# Editing a minibinder against a DUF1289 protein

Target, a DUF1289 domain-containing protein from Pseudomonadaceae: MSESAVHRQKTPCVGLCSTVFGDLVCRGCRRFLHEIVDWNRYDAEQKAAVWRRIEQLTEQVVMTRIEIISMIRFRQTLAAAKLPGVEELPLALQIHRLLTRLPDDWPEDCGIGPRADYRTLGRRQLREVIDQELFALADAYYQRHVAGGQGAGLMPGS

Starting minibinder, 85 residues: NLSKEEVVSILENTESDILKYVKENGGDVDKFAKNIESIKKKIKEGKVKDIKDKMFLGHILDIAEKIENPVLIEILKEFLKKILQ

Predicted starting complex, target first:
Amino acid sequence: MSESAVHRQKTPCVGLCSTVFGDLVCRGCRRFLHEIVDWNRYDAEQKAAVWRRIEQLTEQVVMTRIEIISMIRFRQTLAAAKLPGVEELPLALQIHRLLTRLPDDWPEDCGIGPRADYRTLGRRQLREVIDQELFALADAYYQRHVAGGQGAGLMPGS
Amino acid sequence: NLSKEEVVSILENTESDILKYVKENGGDVDKFAKNIESIKKKIKEGKVKDIKDKMFLGHILDIAEKIENPVLIEILKEFLKKILQ
Repeated sequence: MSESAVHRQKTPCVGLCSTVFGDLVCRGCRRFLHEIVDWNRYDAEQKAAVWRRIEQLTEQVVMTRIEIISMIRFRQTLAAAKLPGVEELPLALQIHRLLTRLPDDWPEDCGIGPRADYRTLGRRQLREVIDQELFALADAYYQRHVAGGQGAGLMPGS
Repeated sequence: NLSKEEVVSILENTESDILKYVKENGGDVDKFAKNIESIKKKIKEGKVKDIKDKMFLGHILDIAEKIENPVLIEILKEFLKKILQ
């Protein structure tokens, strides 16, 4: 296995599954409809490629909106949340998973917080802003590279 | 050899666990339940043909892995493999 973490062989599904309601990109896991259909036929490199796209997208959106105030407190908060397998995920995905579990107000000692432009938002609002942008960027990629007929657009995670 | 009755049976027996996972993660339980009923009927009738049906079964398989139900995983992997040939 390349440098990719073991988590990249597991499904990125988080139970939201919005493609069943007409989306071509899942709002929960950011996979394209065809990637969900094909997931269990993908080899290790194909699964890793899908994960790399999801991870890069999540990093771009999350890390421009959330700052780490204290890594020690963040790790304590993350451990207390008891999210299965989360320790294996890249930082941006750990933060995103945690946003689902934190109360709508920001606990003072959770170790993360909104960057300046987002400090007036509650946690649920900030998560909604993040999730909307993740969907918008993933959909734009889908339209450009999968639906738009670009030569390389059908490769998993490329 | 996997039968349609086996696939429908495991979906019926695991539906509550599937919906619990969906609810806990913010999914639309009512719509998901309606899709489970629809796919069971299509399986019984041999009418799992369009991409959205196959995608829905892919999501159920993902959830099966998350809830760690090995019988559901095995049956859905085999069924999905068969209908994707």

The site comprised target loops, including T11, C13, G15, C17, T19, V20, F21 and R31, and a helical face bearing L33, I36, V37 and N40. Binder helix 3 supplied most of the starting interface, with M55 among largely nonpolar side chains and D62 forming a salt bridge to target R31. Binder helix 1 rested near target G15.

All structures and binding effects here were computed, and none of the binders was made or assayed. Each mutant was built on the running best and compared with it, and its edits were kept only where stated.

## 1. V22I + E65G

V22I + E65G was predicted to weaken binding greatly. Binder V22 had only grazed target G15, as binder E65 had target T11 and N40, yet the mutant could not be placed reliably. Such light contacts explained little, though glycine may have destabilized helix 3.

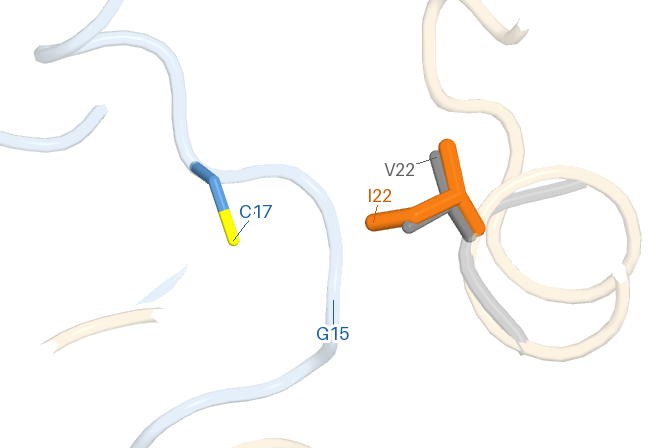
V22I overlaid on the earlier pose near target G15 and C17, with the old side chain gray, the new one orange and target residues blue. Dashes in these pictures mark polar contacts in a single prediction; the discussion ignores those that don't recur across predictions.

## 2. K31E + L61M

Predicted affinity increased with K31E + L61M, which became the running best. Binder position 31 let go of target F21, while M61 lay against target N40 as leucine had. Elsewhere, binder E65 gained a hydrogen bond to the target T11 backbone and binder K77 reached target N40, while packing on target V14, C17 and F21 was lost. Flexible methionine may have let helix 3 settle better, but neither edit was tested alone.

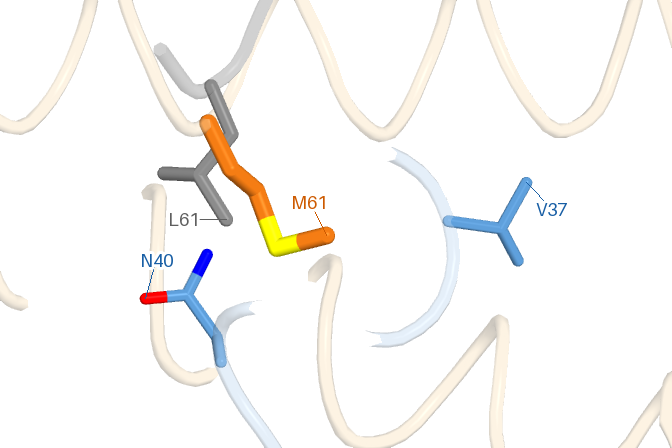
L61M beside target V37 and N40.

## 3. Y21A + L84A

Y21A + L84A was inferior by the score. Binder Y21 had rested on target G15 and hydrogen-bonded to its backbone, whereas binder L84 had only brushed target V37, D38 and R41. Neither alanine held a lasting contact. Losing the aromatic ring seemed the likelier cost, since glycine leaves its backbone open to a flat side chain.

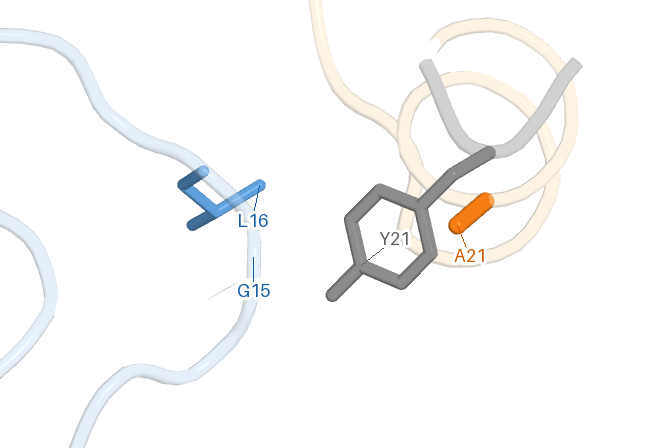
Y21A next to target G15 and L16.

## 4. M61L + E78K

With M61L + E78K, predicted affinity decreased sharply. The restored leucine still met target N40, and binder position 78 stayed off the interface. Binder E65, however, lost its hold on target T11, and binder K66 switched its hydrogen bond from the backbone of target C13 to that of T11. Either the reversion or the charge reversal could have shifted helix 3.

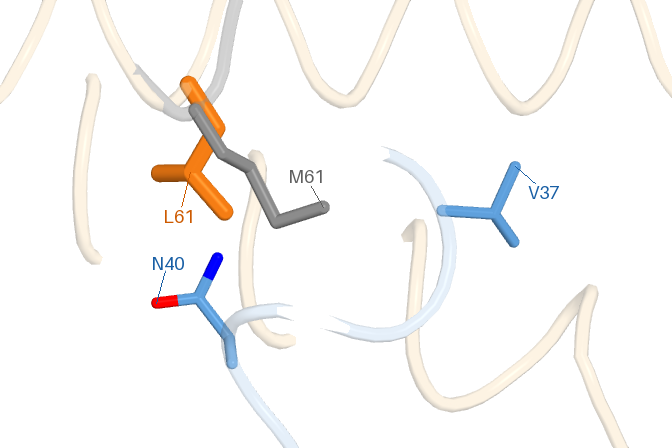
M61L with target V37 and N40.

## 5. K54R + K77R

K54R + K77R was far inferior by the score. Binder K54 had leaned on target V37, and binder K77 on target N40 and R41. The mutant had no dependable binding mode. Both charges were preserved, so arginine's broader tip may have fitted poorly at one or both positions.

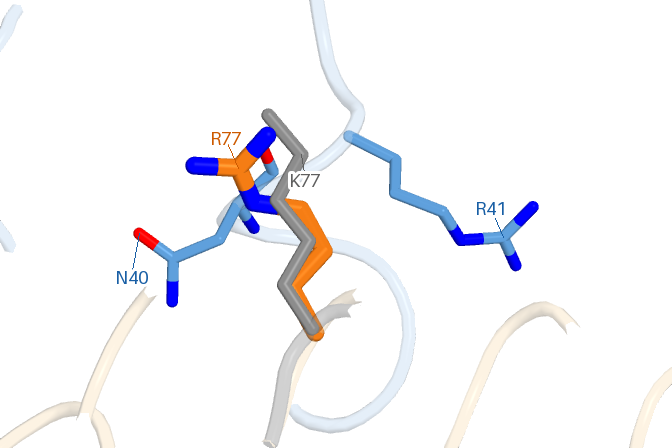
K77R overlaid on the earlier pose, near target N40 and R41.

## 6. M55F + G58A

Predicted affinity decreased steeply for M55F + G58A. Binder M55 had nestled among target T19, L33 and I36, with binder G58 just touching I36. No trustworthy complex emerged, perhaps because a rigid ring, an added methyl group or both crowded this patch.

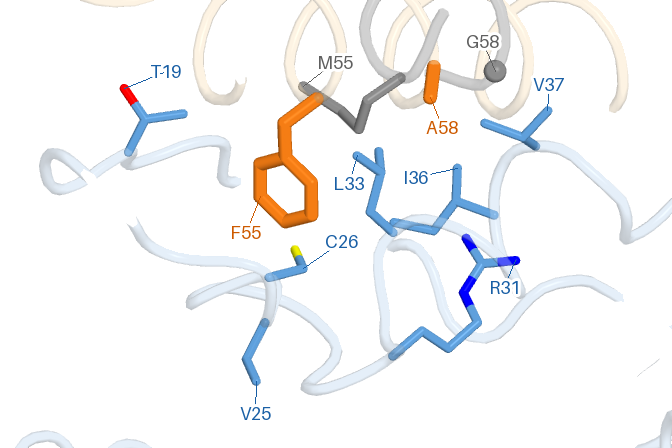
M55F + G58A amid target T19, R31, L33, I36 and V37.

## 7. M61E + D62W

M61E + D62W was predicted to weaken binding severely. Binder D62 had hydrogen-bonded to target T11, touched C13 and paired with R31, while binder M61 had covered target N40. The mutant's placement was uncertain. Bulky, neutral tryptophan cannot form that salt bridge, a plausible cost, although the new charge at 61 may also have hurt.

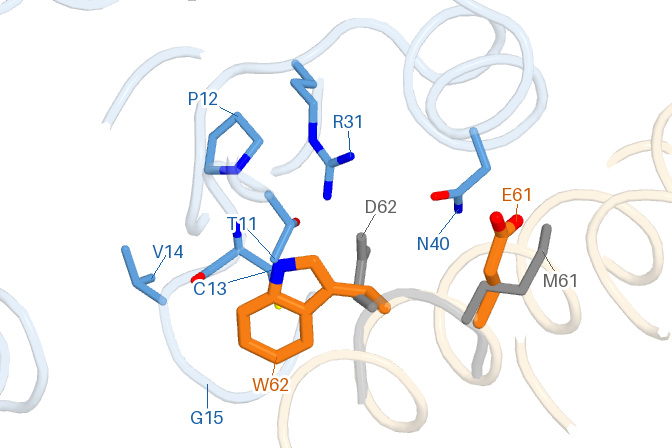
M61E + D62W on the earlier pose, with target T11, C13, R31 and N40.

## 8. N25Y + E65A

N25Y + E65A brought a large decrease in predicted affinity. Binder N25 had skimmed target G15, L16 and R101, and binder E65 had hydrogen-bonded to the target T11 backbone. Alanine's side chain cannot make that bond, but without a reliable structure its effect could not be told from the tyrosine's.

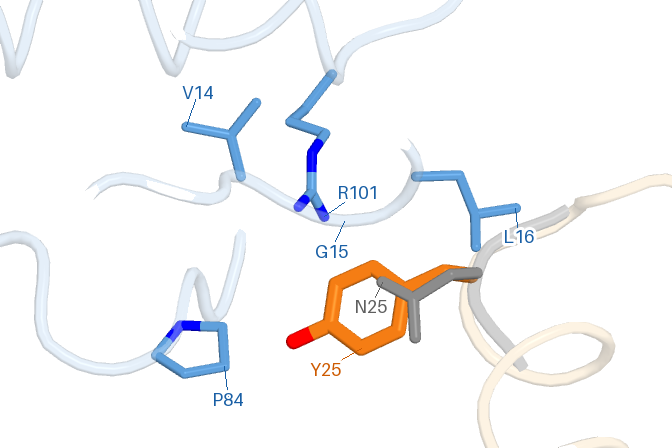
N25Y on the earlier pose, near target G15, L16 and R101.

## 9. G27E + M61Y

By the score, G27E + M61Y was greatly inferior. Binder G27 had lightly touched target L16, and binder M61 had lain against target N40. The mutant found no convincing orientation. The binder loop may have needed glycine's flexibility, or tyrosine may have been too bulky at 61.

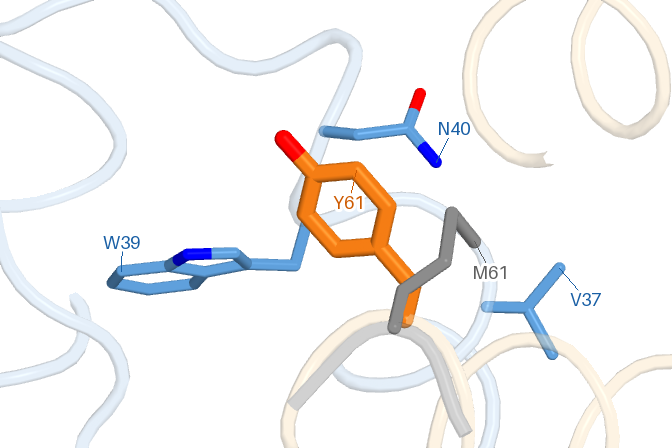
M61Y beside target V37, W39 and N40.

## 10. M55H + E78K

M55H + E78K was predicted to weaken binding markedly. Binder H55 kept methionine's contact with target L33 but lost T19 and I36, suggesting that a polar ring suited this mostly nonpolar patch poorly. Binder K78 again stayed clear of the target, though as an edit shared with mutant 4 it could have done indirect harm.

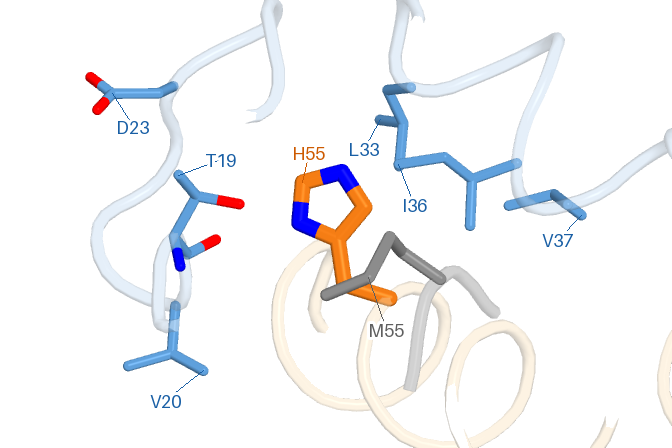
M55H among target T19, L33 and I36.

## 11. M55V + E65L

Predicted affinity decreased greatly with M55V + E65L. Binder V55 retained target T19, L33 and I36 and added V37, whereas binder L65 lost the hydrogen bond to target T11. Elsewhere, packing was gained on target C17, V20 and F21, but binder Y21, I51 and K77 lost contacts. The missing bond may have mattered, as may valine's low helix propensity.

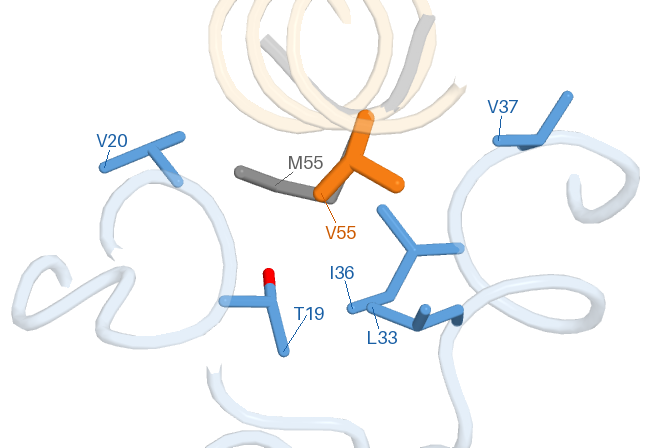
M55V among target T19, V20, L33, I36 and V37.

## 12. D62F + E65S

The D62F + E65S mutant was far inferior by the score. It removed both binder carboxylates that had hydrogen-bonded to target T11, along with the salt bridge to target R31, and could not be positioned with confidence. Phenylalanine and the short serine probably could not rebuild that polar network.

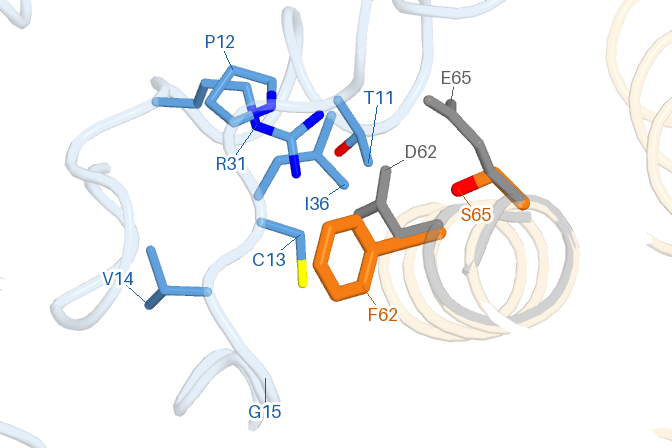
D62F + E65S on the earlier pose, with target T11, C13 and R31.

## 13. N25H + G58A

N25H + G58A was predicted to weaken binding substantially. Glancing contacts became fuller, with binder H25 against target G15 and L16 and binder A58 against target I36 and V37. These gains did not explain the result. G58A also appeared in mutant 6, hinting that even a methyl group was unwelcome there.

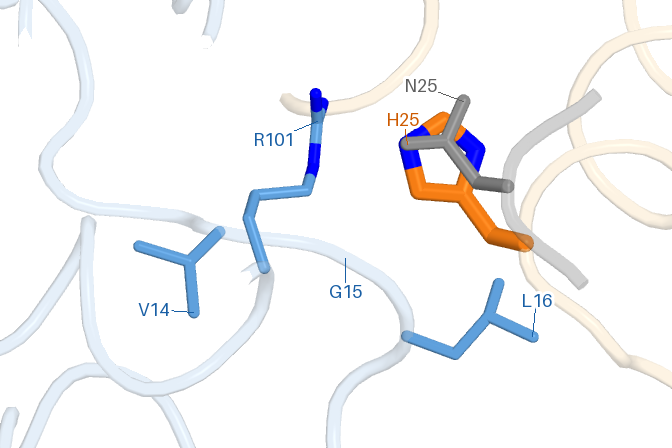
N25H near target V14, G15, L16 and R101.

## 14. Y21F + K52Y

Y21F + K52Y was predicted to strengthen binding and became the running best. Binder F21 gave up tyrosine's hydrogen bond but lay against both target G15 and L16. Binder K52 had only skirted target T19, V20 and G22, whereas Y52 pressed against target F21 and L33 and hydrogen-bonded to the backbone of target G22 and D23. A ring tipped with a hydroxyl plausibly suited this mix of nonpolar side chains and exposed backbone, though the two edits were not separated.

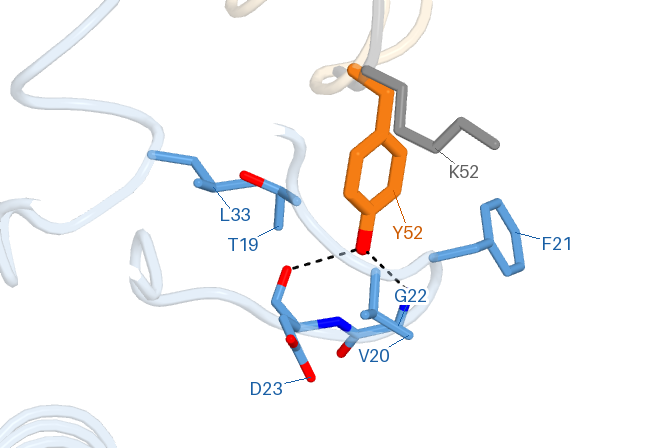
K52Y with target F21, G22, D23 and L33.

## 15. D50A + E65V

Against the new running best, D50A + E65V sharply decreased predicted affinity. Binder D50 had made no persistent contact, while binder E65 had lain along target K10 and T11 and bonded to the T11 backbone. No reliable complex was obtained, possibly because valine could not replace that bond.

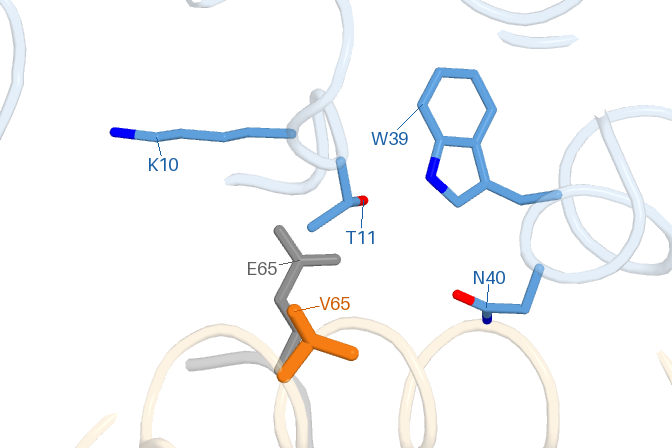
E65V on the earlier pose, near target K10, T11 and N40.

## 16. D50H + E65R

D50H + E65R was much inferior by the score, and its binding mode was unresolved. Arginine put a positive charge where binder E65 had met target K10 and T11, so repulsion was plausible. As in mutant 15, a structural role for the binder's loop residue D50 remained possible.

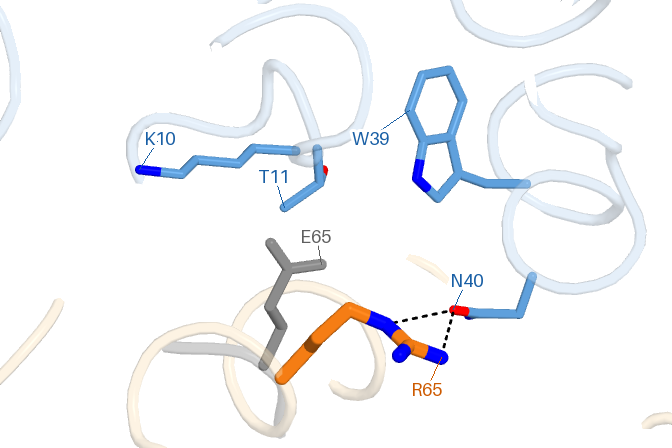
E65R on the earlier pose, near target K10, T11 and N40.

## 17. V22P + D62P

A large decrease in predicted affinity followed V22P + D62P. Binder V22 had rested on target L16, and binder D62 had engaged target T11, C13 and R31. The mutant could not be placed dependably. Besides removing the salt bridge, the edits probably distorted helices 1 and 3, since proline lacks the backbone NH a helix needs.

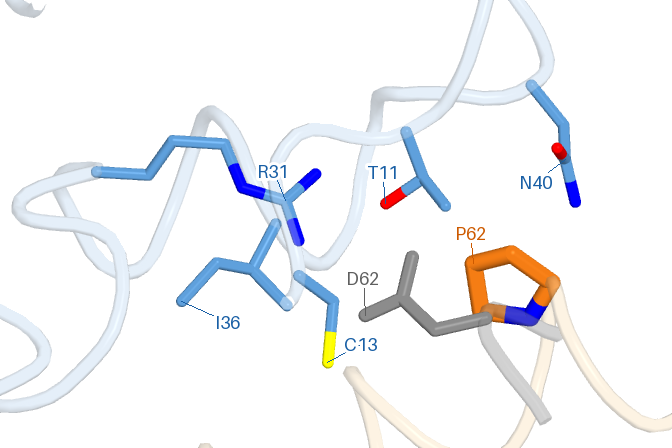
D62P on the earlier pose, with target T11, C13 and R31.

## What this target wants from a binder

The overall best was mutant 14, which carried Y21F + K31E + K52Y + L61M. It was far superior to the start by the score, with a confidently predicted interface.

Final sequence: NLSKEEVVSILENTESDILKFVKENGGDVDEFAKNIESIKKKIKEGKVKDIYDKMFLGHIMDIAEKIENPVLIEILKEFLKKILQ

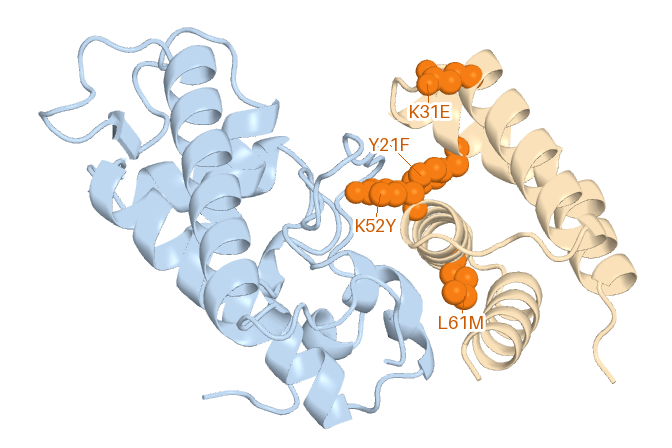
The final complex, with the target pale blue, the binder pale orange and side chains that differ from the start as orange spheres.

The predictions favored an interface centered on binder helix 3. At one end, they favored tyrosine at 52 against target F21, L33 and the G22 and D23 backbone, with flexible, nonpolar M55 among target T19, L33 and I36. Further along, they favored methionine at 61 against target N40, and acidic side chains at 62 and 65 facing target T11, R31 and K10. On helix 1, an aromatic ring at 21 covered target G15 and L16, and its hydroxyl appeared dispensable. Binder H59 and K66 hydrogen-bonded to the target backbone but were never varied.

The predictions disfavored every mutant that replaced binder M55, D62 or E65, enlarged G58, or exchanged M61 for another residue. They also disfavored the paired helical prolines, the arginines at 54 and 77, and both mutants with E78K. Because all edits came in pairs, these preferences for single positions remained inferences.